User: The target is an AraC family transcriptional regulator from Bacillaceae.

Target sequence: MKLLIQEAANKSLPALKLVGFRVLCRSGEEYVEEIPKAVDQLFVQKSEIPHVVTSNGYYGVFMVDACHPDVDGYWVCMEVGEFGELPEGMEELTIPEQTYATITYQGPHTYIMKAYRELHDWISKKGCERLLNTWHLEKYSAFPSSDKHLDVELYDTIRRGVIDGK

Starting nanobody: QVQLQESGGGLVQAGGSLRLSCAASGTLSNFYKSGWYRQAPGKERELVASINSRGKTYYADSVKGRFTISRDNAKNTVYLQMNSLKPEDTAVYYCAVREYFEGKYSDENAYWGQGTQVTVSS

Predicted complex (target, then binder):
């Protein structure tokens, strides 16, 4: 079995316009079952989304410490250059310009939390602050035929301006 | 295992005030979102107010300006100050705490108190 966790890094992204499905569950076990169904449905309907920027993969989007009920859950989305006519069942989501600590993980889904622990440790060693009440990303480079083996870039949002040296 | 205990409910006249408390058996810093919900007979449970780990708050429109949520991490307690109470505020009030959500494979759980009755008489 090959498990690859790449070096963590800082990355700033401009605002993102996303279109996709919101998944809202009561537990992690339910999310593990329901998110793949939403990804499959996104794949089926992706040709209905106008102005898609990248058609090969998708974003998972969530807030770690959300207080507003409208932002609870996990969104599976594709990036668009501009919003157009919305396919049935889909929602629009705008992510503000943000700075992230990122790490790439390739391996079994059962070990993804190891990648998160390494990313969080790296952030702590750099003296950076995670921002938990804003959007975090999981960038998937492809639509999988199975969710057992992942190829994902994890994006933990951090306070802008806390880079290198602390 | 986290256990939540609500207190402070009771009977109050319209226009009155109550302060609900929710004491947690664990450290609230391990649980990133706290909230108060309510359920009147024959109705679905609704979110009344929530507060995140950094103190940012949300209020349902029906209670804005009248209710205030707060937390005291030293006492492991979440509060709901309810002012200008109305008969339609009559419900069982539940405290809830949620664990951190860390993406697709996060083990997220919610913990609930047993509820405390609030009755507002006209």
């Amino acid at each position: 079995m090959k498990l690859l966790i790449q070096e963590a890094a800082n990355k700033s992204l401009p605002a993102l316009k996303l279109v996709g499905f919101r998944v809202l569950c009561r537990s992690g076990e339910e999310y593990v079952e329901e998110i793949p169904k939403a990804v499959d449905q996104l794949f089926v309907q992706k040709s209905e989304i106008p102005h898609v920027v990248t058609s090969n993969g998708y974003y998972g989007v969530f807030m770690v410490d959300a207080c507003h009920p409208d932002v609870d859950g996990y969104w599976v989305c594709m990036e668009v250059g501009e919003f157009g006519e919305l396919p049935e069942g889909m929602e629009e989501l705008t992510i503000p310009e943000q700075t992230y600590a990122t790490i790439t993980y390739q391996g079994p889904h059962t070990y993804i939390m190891k990648a998160y622990r390494e990313l969080h440790d790296w952030i702590s060693k750099k003296g950076c602050e995670r921002l938990l009440n804003t959007w975090h990303l999981e960038k998937y480079s492809a639509f999988p035929s199975s969710d057992k083996h992942l190829d994902v870039e994890l994006y933990d949002t951090i306070r802008r301006g806390v880079i290198d040296g602390k | 295992q986290v256990q939540l205990q609500e207190s402070g409910g009771g009977l109050v006249q319209a226009g009155g005030s109550l302060r609900l408390s929710c004491a947690a058996s664990g450290t609230l810093s391990n649980f990133y979102k706290s909230g108060w919900y309510r359920q009147a007979p024959g109705k679905e449970r609704e979110l009344v107010a929530s507060i995140n780990s950094r103190g940012k708050t949300y209020y349902a429109d029906s209670v804005k300006g009248r209710f205030t949520i707060s937390r005291d991490n030293a006492k492991n307690t979440v509060y709901l100050q309810m002012n200008s109470l109305k008969p339609e505020d009559t419900a069982v009030y539940y405290c809830a705490v949620r664990e951190y959500f860390e993406g697709k494979y996060s083990d997220e759980n919610a913990y609930w108190g047993q509820g405390t009755q609030v009755t507002v008489s006209s």

Every structure and effect discussed here is predicted, and none comes from a binding measurement. What does the binder mutation Y58N do?

Model: Tyr58, in the binder's CDR2 loop, rests against target His68 and Pro69. The mutation is predicted to be very damaging, so the starting nanobody remains the template. No reliable pose emerges, which suggests that a small amide cannot replace the ring's broad contact with this target loop.

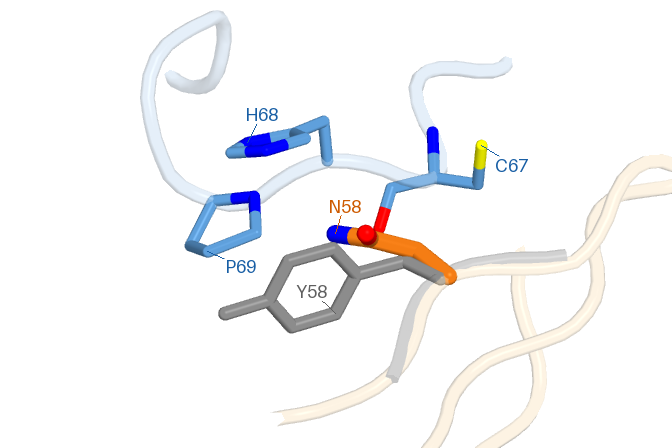
Y58N laid onto the earlier pose, with the old side chain gray, the new one orange and target Cys67, His68 and Pro69 blue. Only one of the repeated predictions is pictured each time, with dashes for its possible hydrogen bonds; only those that persist from model to model count as bonds in the text.

User: What about K104Y, in CDR3?

Model: Binder Lys104 lies against target Ile35 and Tyr74, and its backbone hydrogen-bonds to Glu138. Tyrosine is predicted to be tolerated, with no real change, and is not carried forward. It adds target Val32 and Pro36 but loses the hydrogen bond, so gains and losses may cancel.

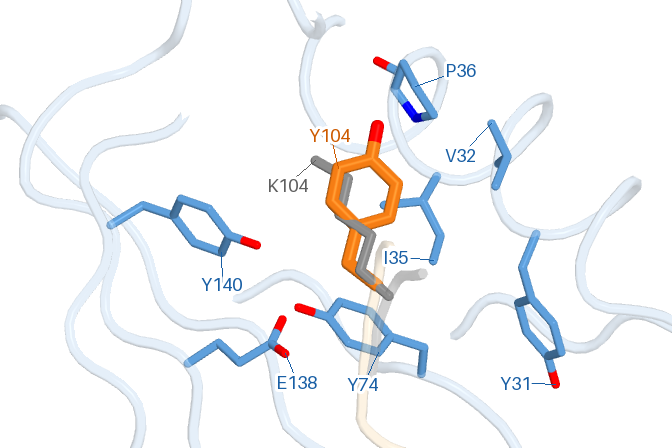
K104Y with target Val32, Ile35, Pro36, Tyr74 and Glu138.

User: How does Y100F fare?

Model: Tyr100, in CDR3, touches target Val64, Asp65 and Leu132. This design is superior by the score and becomes the template. Phenylalanine keeps the same partners, so the hydroxyl seems dispensable, and a nonpolar side chain may better suit the valine and leucine.

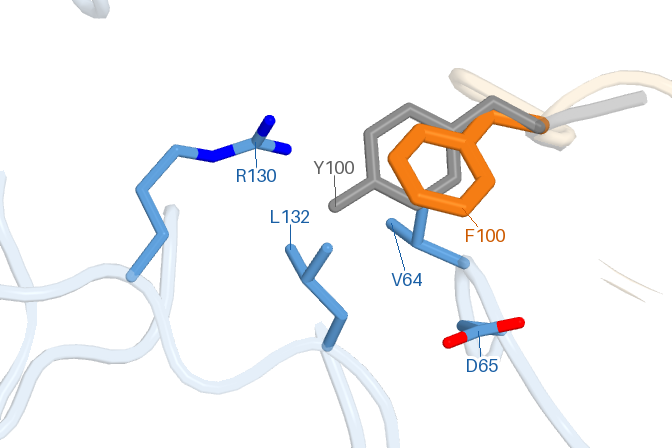
Y100F with target Val64, Asp65 and Leu132.

User: And F101Y, next door?

Model: Binder Phe101 sits among target Tyr31, Phe62 and Tyr74, with a backbone-to-backbone hydrogen bond to Val64. The modelled interaction gets weaker, so Phe101 stays. Tyrosine meets the same rings but loses the backbone bond, perhaps because making room for its hydroxyl nudges the loop.

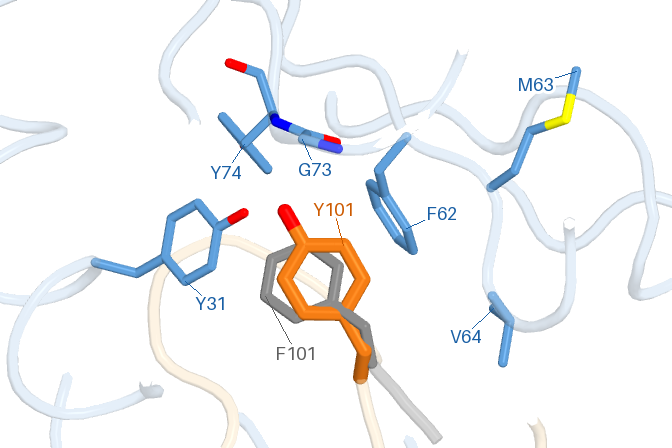
F101Y with target Tyr31, Phe62, Val64 and Tyr74.

User: What happens with Y105W?

Model: In the template, CDR3's Tyr105 contacts target Val32, His109, Ile112 and Leu150. The design is inferior by the score and is set aside. Tryptophan keeps most of these neighbours, exchanging Val32 for Asp147. The larger ring may fit less well, though the contacts give no clear reason.

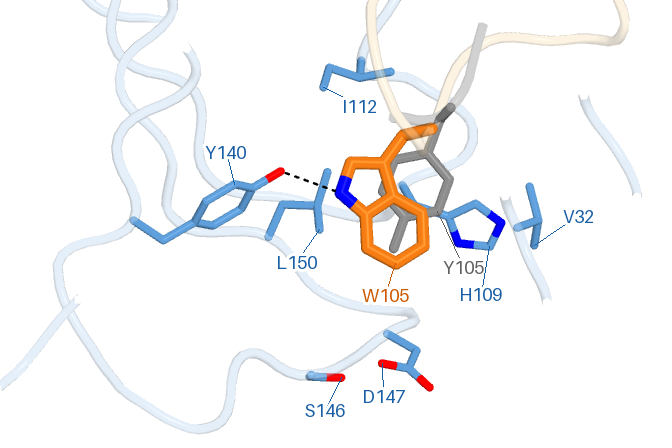
Y105W with target Val32, His109, Ile112, Asp147 and Leu150.

User: What does N52T/Y58N/E102I do?

Model: In CDR2, Asn52 touches target Asp65 and Cys67 and hydrogen-bonds to the Asp65 backbone, while binder Tyr58 covers His68 and Pro69. In CDR3, Glu102 meets target Val64 and Met113 and forms a salt bridge with Arg130. The modelled interaction gets much weaker, and the template stands.

The binder shifts: its Thr52 only grazes target Asp65, its Asn58 has no lasting partner, and its Ile102 lies against target Tyr31. Y58N is damaging alone and could explain much of this, leaving the other mutations' share unknown.

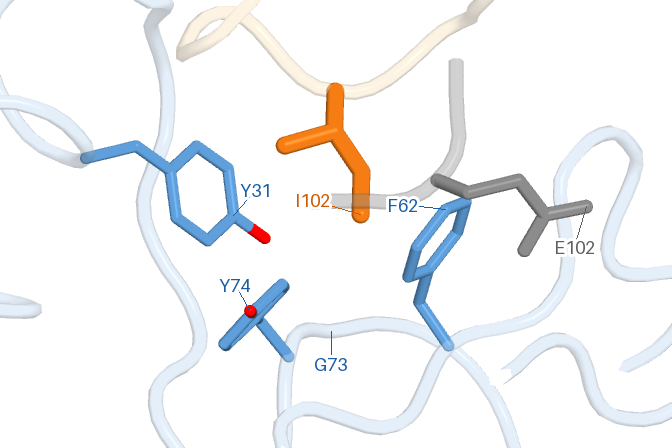
E102I with target Tyr31, Phe62 and Tyr74, the old binder laid onto the new pose.

User: And E102Q/Y105S?

Model: Binder Glu102 pairs with target Arg130, and binder Tyr105 occupies the patch around His109, Ile112 and Leu150. Together the mutations are predicted to be very damaging, and neither is kept. Gln102 touches target Tyr116 and has no salt bridge, while Ser105 only brushes target Ile112 and Met113. Losing the charge, the ring or both could be responsible.

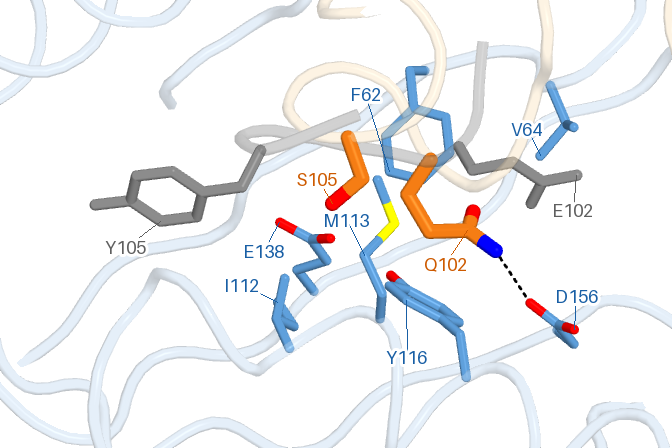
E102Q/Y105S with target Val64, Ile112, Met113 and Tyr116.

User: What comes of Y58Q/Y105S?

Model: These binder tyrosines cover separate target patches, one at His68 and Pro69, the other around Ile112 and Leu150. By the score the design is far inferior, and it is dropped. It cannot be placed with confidence, plausibly because smaller polar side chains remove aromatic packing from both sites.

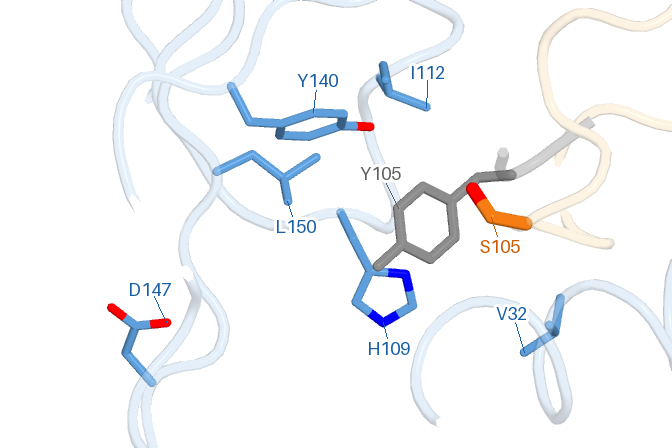
Y105S with target Val32, His109, Ile112 and Leu150.

User: What about Y32K/K33Y, in CDR1?

Model: Binder Tyr32 has no persistent contact in this template, while Lys33 touches target Ala66 and Cys67 and hydrogen-bonds to the Ala66 backbone. The modelled interaction gets far weaker, so the template is unchanged. No dependable pose is found. Removing a positive hydrogen-bond donor beside an acidic target loop may matter, but the mutations cannot be judged separately.

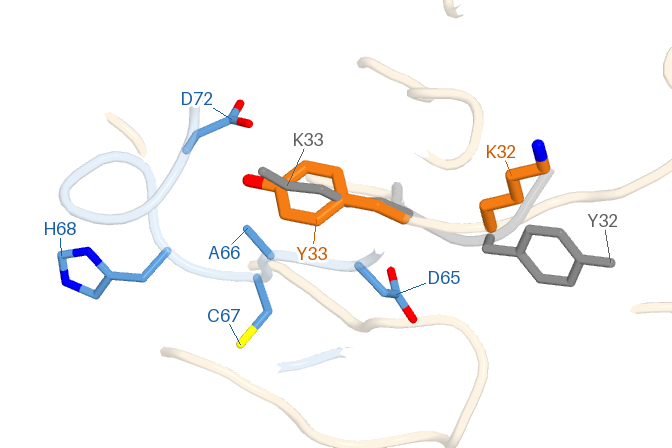
Y32K/K33Y with target Asp65, Ala66, Cys67 and Asp72.

User: What does the charge reversal E108K do?

Model: Glu108, in CDR3, makes a backbone-to-backbone hydrogen bond with target Gly28. Lysine is predicted to be advantageous and enters the template. It keeps that bond and also leans on target Tyr31, while binder Lys33 gains a salt bridge with target Asp72. Lysine's long chain probably suits the ring, and its charge may suit a target that is acidic overall.

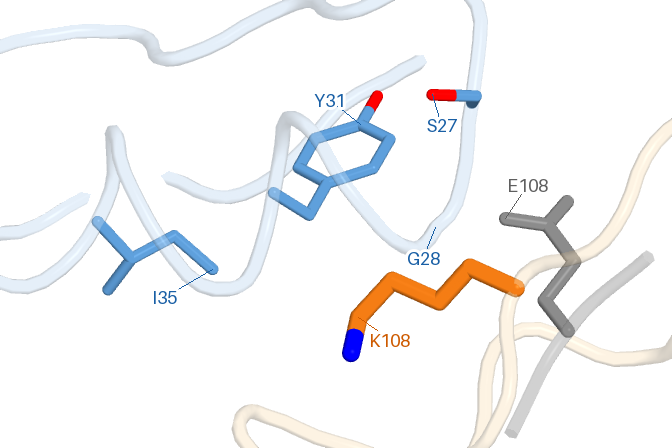
E108K with target Gly28 and Tyr31.

User: How about F101S?

Model: Binder Phe101 now contacts target Tyr31, Phe62, Val64, Gly73 and Tyr74, and bonds to the Val64 backbone. The mutation is predicted to be damaging and is not adopted. Serine scarcely reaches Phe62 and Val64, probably leaving this aromatic pocket underfilled.

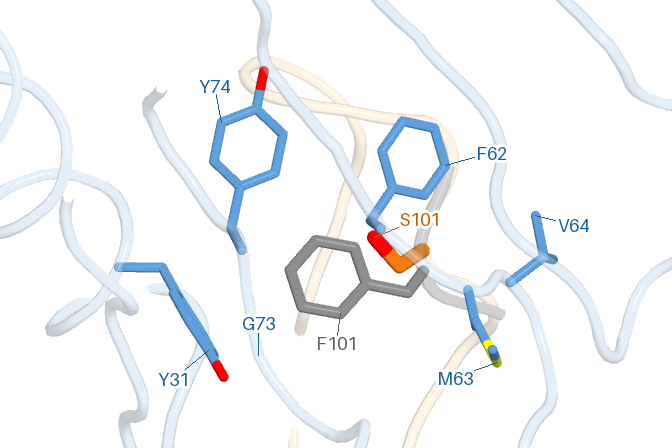
F101S with target Tyr31, Phe62, Val64 and Tyr74.

User: And F100L/F101W?

Model: Binder Phe100 lies on target Val64, Asp65 and Leu132, with Phe101 in the pocket just described. The modelled interaction gets stronger, making this design the template. Leu100 retains target Val64 and Asp65, Trp101 meets target Tyr31 and Gly73, and binder Glu102 gains target Met113 and His120. A smaller side chain beside a larger one may let CDR3 settle better, but neither mutation can take the credit alone.

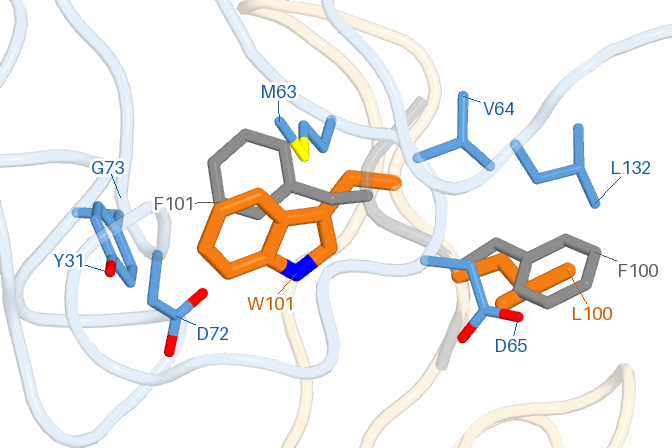
F100L/F101W with target Tyr31, Val64, Asp65, Gly73 and Leu132.

User: What is the effect of N52D/S53M?

Model: Both CDR2 residues hydrogen-bond to target Asp65, Ser53 through its backbone and its hydroxyl. The design is far inferior by the score and is discarded. It has no trustworthy pose. Aspartate may repel Asp65, and methionine cannot replace the hydroxyl's bond, so either could contribute.

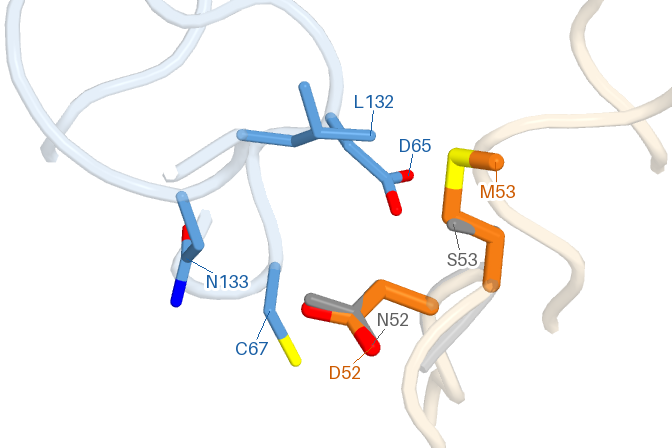
N52D/S53M laid onto the earlier pose, with target Asp65, Cys67 and Leu132.

User: What does Y32G do?

Model: Binder Tyr32 still has no steady partner on the target. Glycine here is predicted to be very damaging, and the template keeps its tyrosine. Gly32 just grazes target Asp65, to which the backbone of binder Lys33 gains a hydrogen bond. These contacts do not explain the loss.

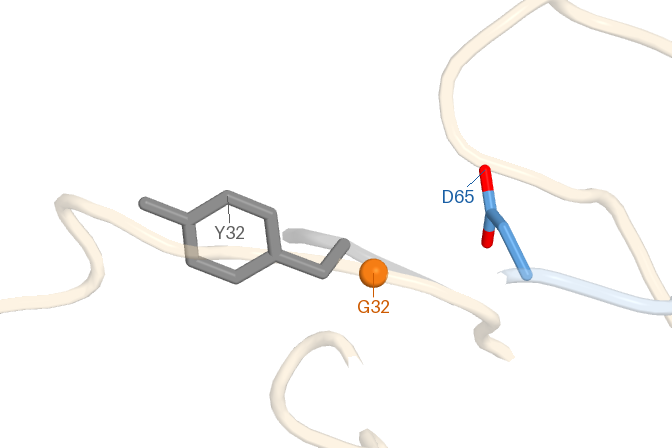
Y32G with target Asp65.

User: And Y32G/K33R/S53R?

Model: In the template, Tyr32 lacks a stable contact, Lys33 forms a salt bridge with target Asp72, and Ser53 bonds to target Asp65. The combination is superior by the score and becomes the template.

Gly32 again only grazes the target. Arg33 keeps the salt bridge, hydrogen-bonds to the backbones of target Ala66 and Cys67, and bonds to Asp65 through its own backbone. Arg53 retains only the backbone bond to Asp65. Binder Arg54 and Arg98 gain bonds to the backbones of target Arg130 and Ala66, respectively. Arginine's broad, charged tip plausibly suits a loop offering acids and backbone carbonyls. Since Y32G alone is damaging, one or both arginines apparently offset it or change its effect.

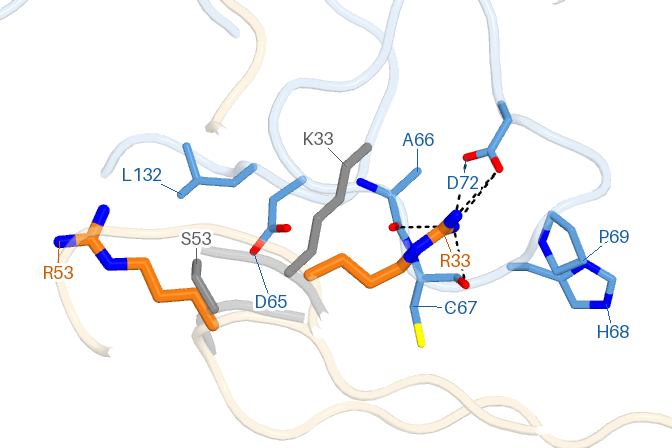
K33R/S53R with target Asp65, Ala66, Cys67 and Asp72.

User: How does Y105I fare?

Model: Binder Tyr105 now touches target His109, Ile112, Tyr140 and Leu150 and hydrogen-bonds to Asp147. With isoleucine the modelled interaction gets much weaker, so tyrosine stays. Ile105 holds no lasting contact, suggesting that hydrophobicity is not enough without the ring's reach and shape.

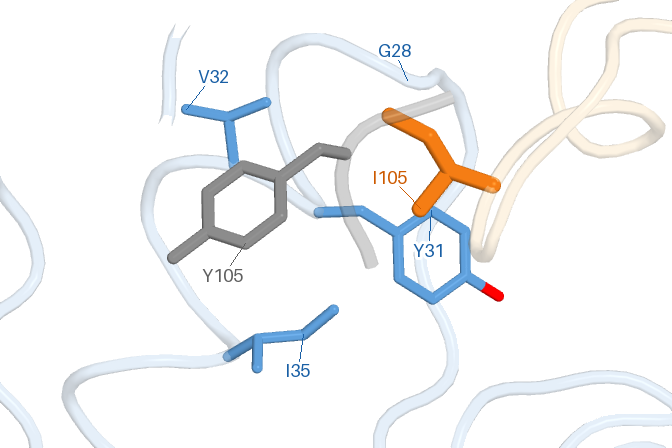
Y105I with target Tyr31, Val32 and Ile35, the old binder laid onto the new pose.

User: What about G103W/Y105W?

Model: Gly103, in CDR3, lightly brushes target Phe62, Tyr74, Tyr116 and Glu138, and binder Tyr105 sits as just described. The pair is predicted to be very damaging and is not kept. The pose moves, putting Trp103 on target Met113 and Trp105 on target Tyr31 and Ile35. There may be too little room at the glycine's site, although Y105W alone also harms an earlier template.

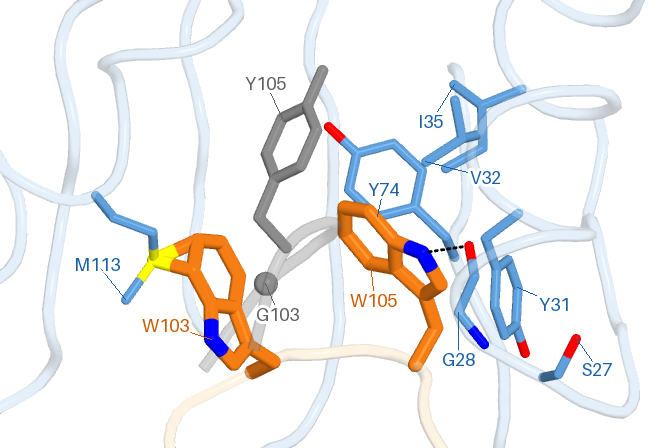
G103W/Y105W with target Tyr31, Ile35 and Met113, the old binder laid onto the new pose.

User: What happens with W101F/K108E?

Model: Binder Trp101 contacts target Tyr31, Val64 and Gly73, and binder Lys108 also rests on Tyr31. Restoring the starting residues is far inferior by the score, so the template holds. Phe101 returns to target Tyr31, Phe62 and Tyr74, Glu108 bonds to the target's Gly28 backbone, and binder Tyr105 loses its bond to target Asp147. The result fits the earlier advantage of Lys108, but does not isolate the value of Trp101.

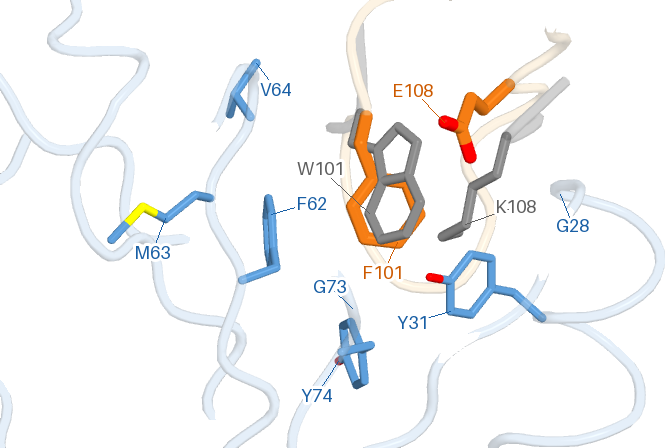
W101F/K108E with target Gly28, Tyr31, Phe62, Val64 and Tyr74.

User: Which design is best overall?

Model: The one carrying Y32G/K33R/S53R/Y100L/F101W/E108K. It is far superior to the start by the score, and its interface is predicted with confidence.

Final sequence: QVQLQESGGGLVQAGGSLRLSCAASGTLSNFGRSGWYRQAPGKERELVASINRRGKTYYADSVKGRFTISRDNAKNTVYLQMNSLKPEDTAVYYCAVRELWEGKYSDKNAYWGQGTQVTVSS

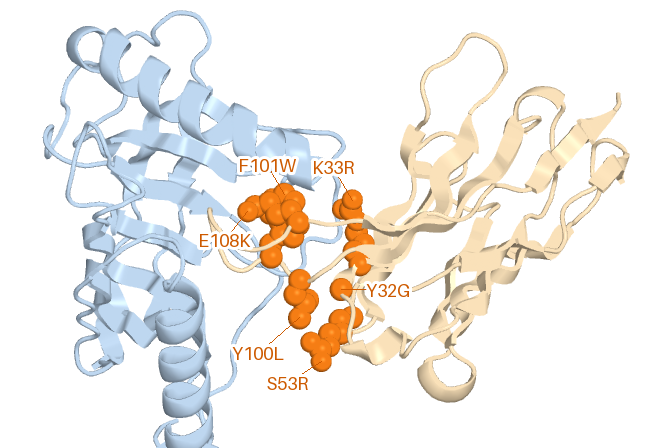
The whole final complex, with the target pale blue, the binder pale orange and side chains that differ from the start as orange spheres.

User: What does this target want from a binder?

Model: The predictions favor hydrogen-bond donors and positive charge along the target loop from Val64 to Asp72. Binder Arg33 and Arg98 pair with its Asp72, binder Ser50 and Asn52 bond to its backbone, and the ring of binder Tyr58 covers its His68 and Pro69. Gly32 is favored only in the company of Arg33 and Arg53.

In CDR3, they favor a nonpolar residue at 100 against target Val64, a large aromatic at 101 and lysine at 108 against target Tyr31, and tyrosine at 105 among target His109, Ile112, Asp147 and Leu150. Binder Glu102, paired with target Arg130, and the small Gly103 also seem worth keeping, though both are changed only in combinations.

The predictions disfavor giving up the ring at binder position 58, serine or tyrosine at 101, and every replacement tried at 105. Less certainly, because the evidence comes from paired mutations, they argue against removing the positive charge at 33 or placing an acid at 52 beside target Asp65.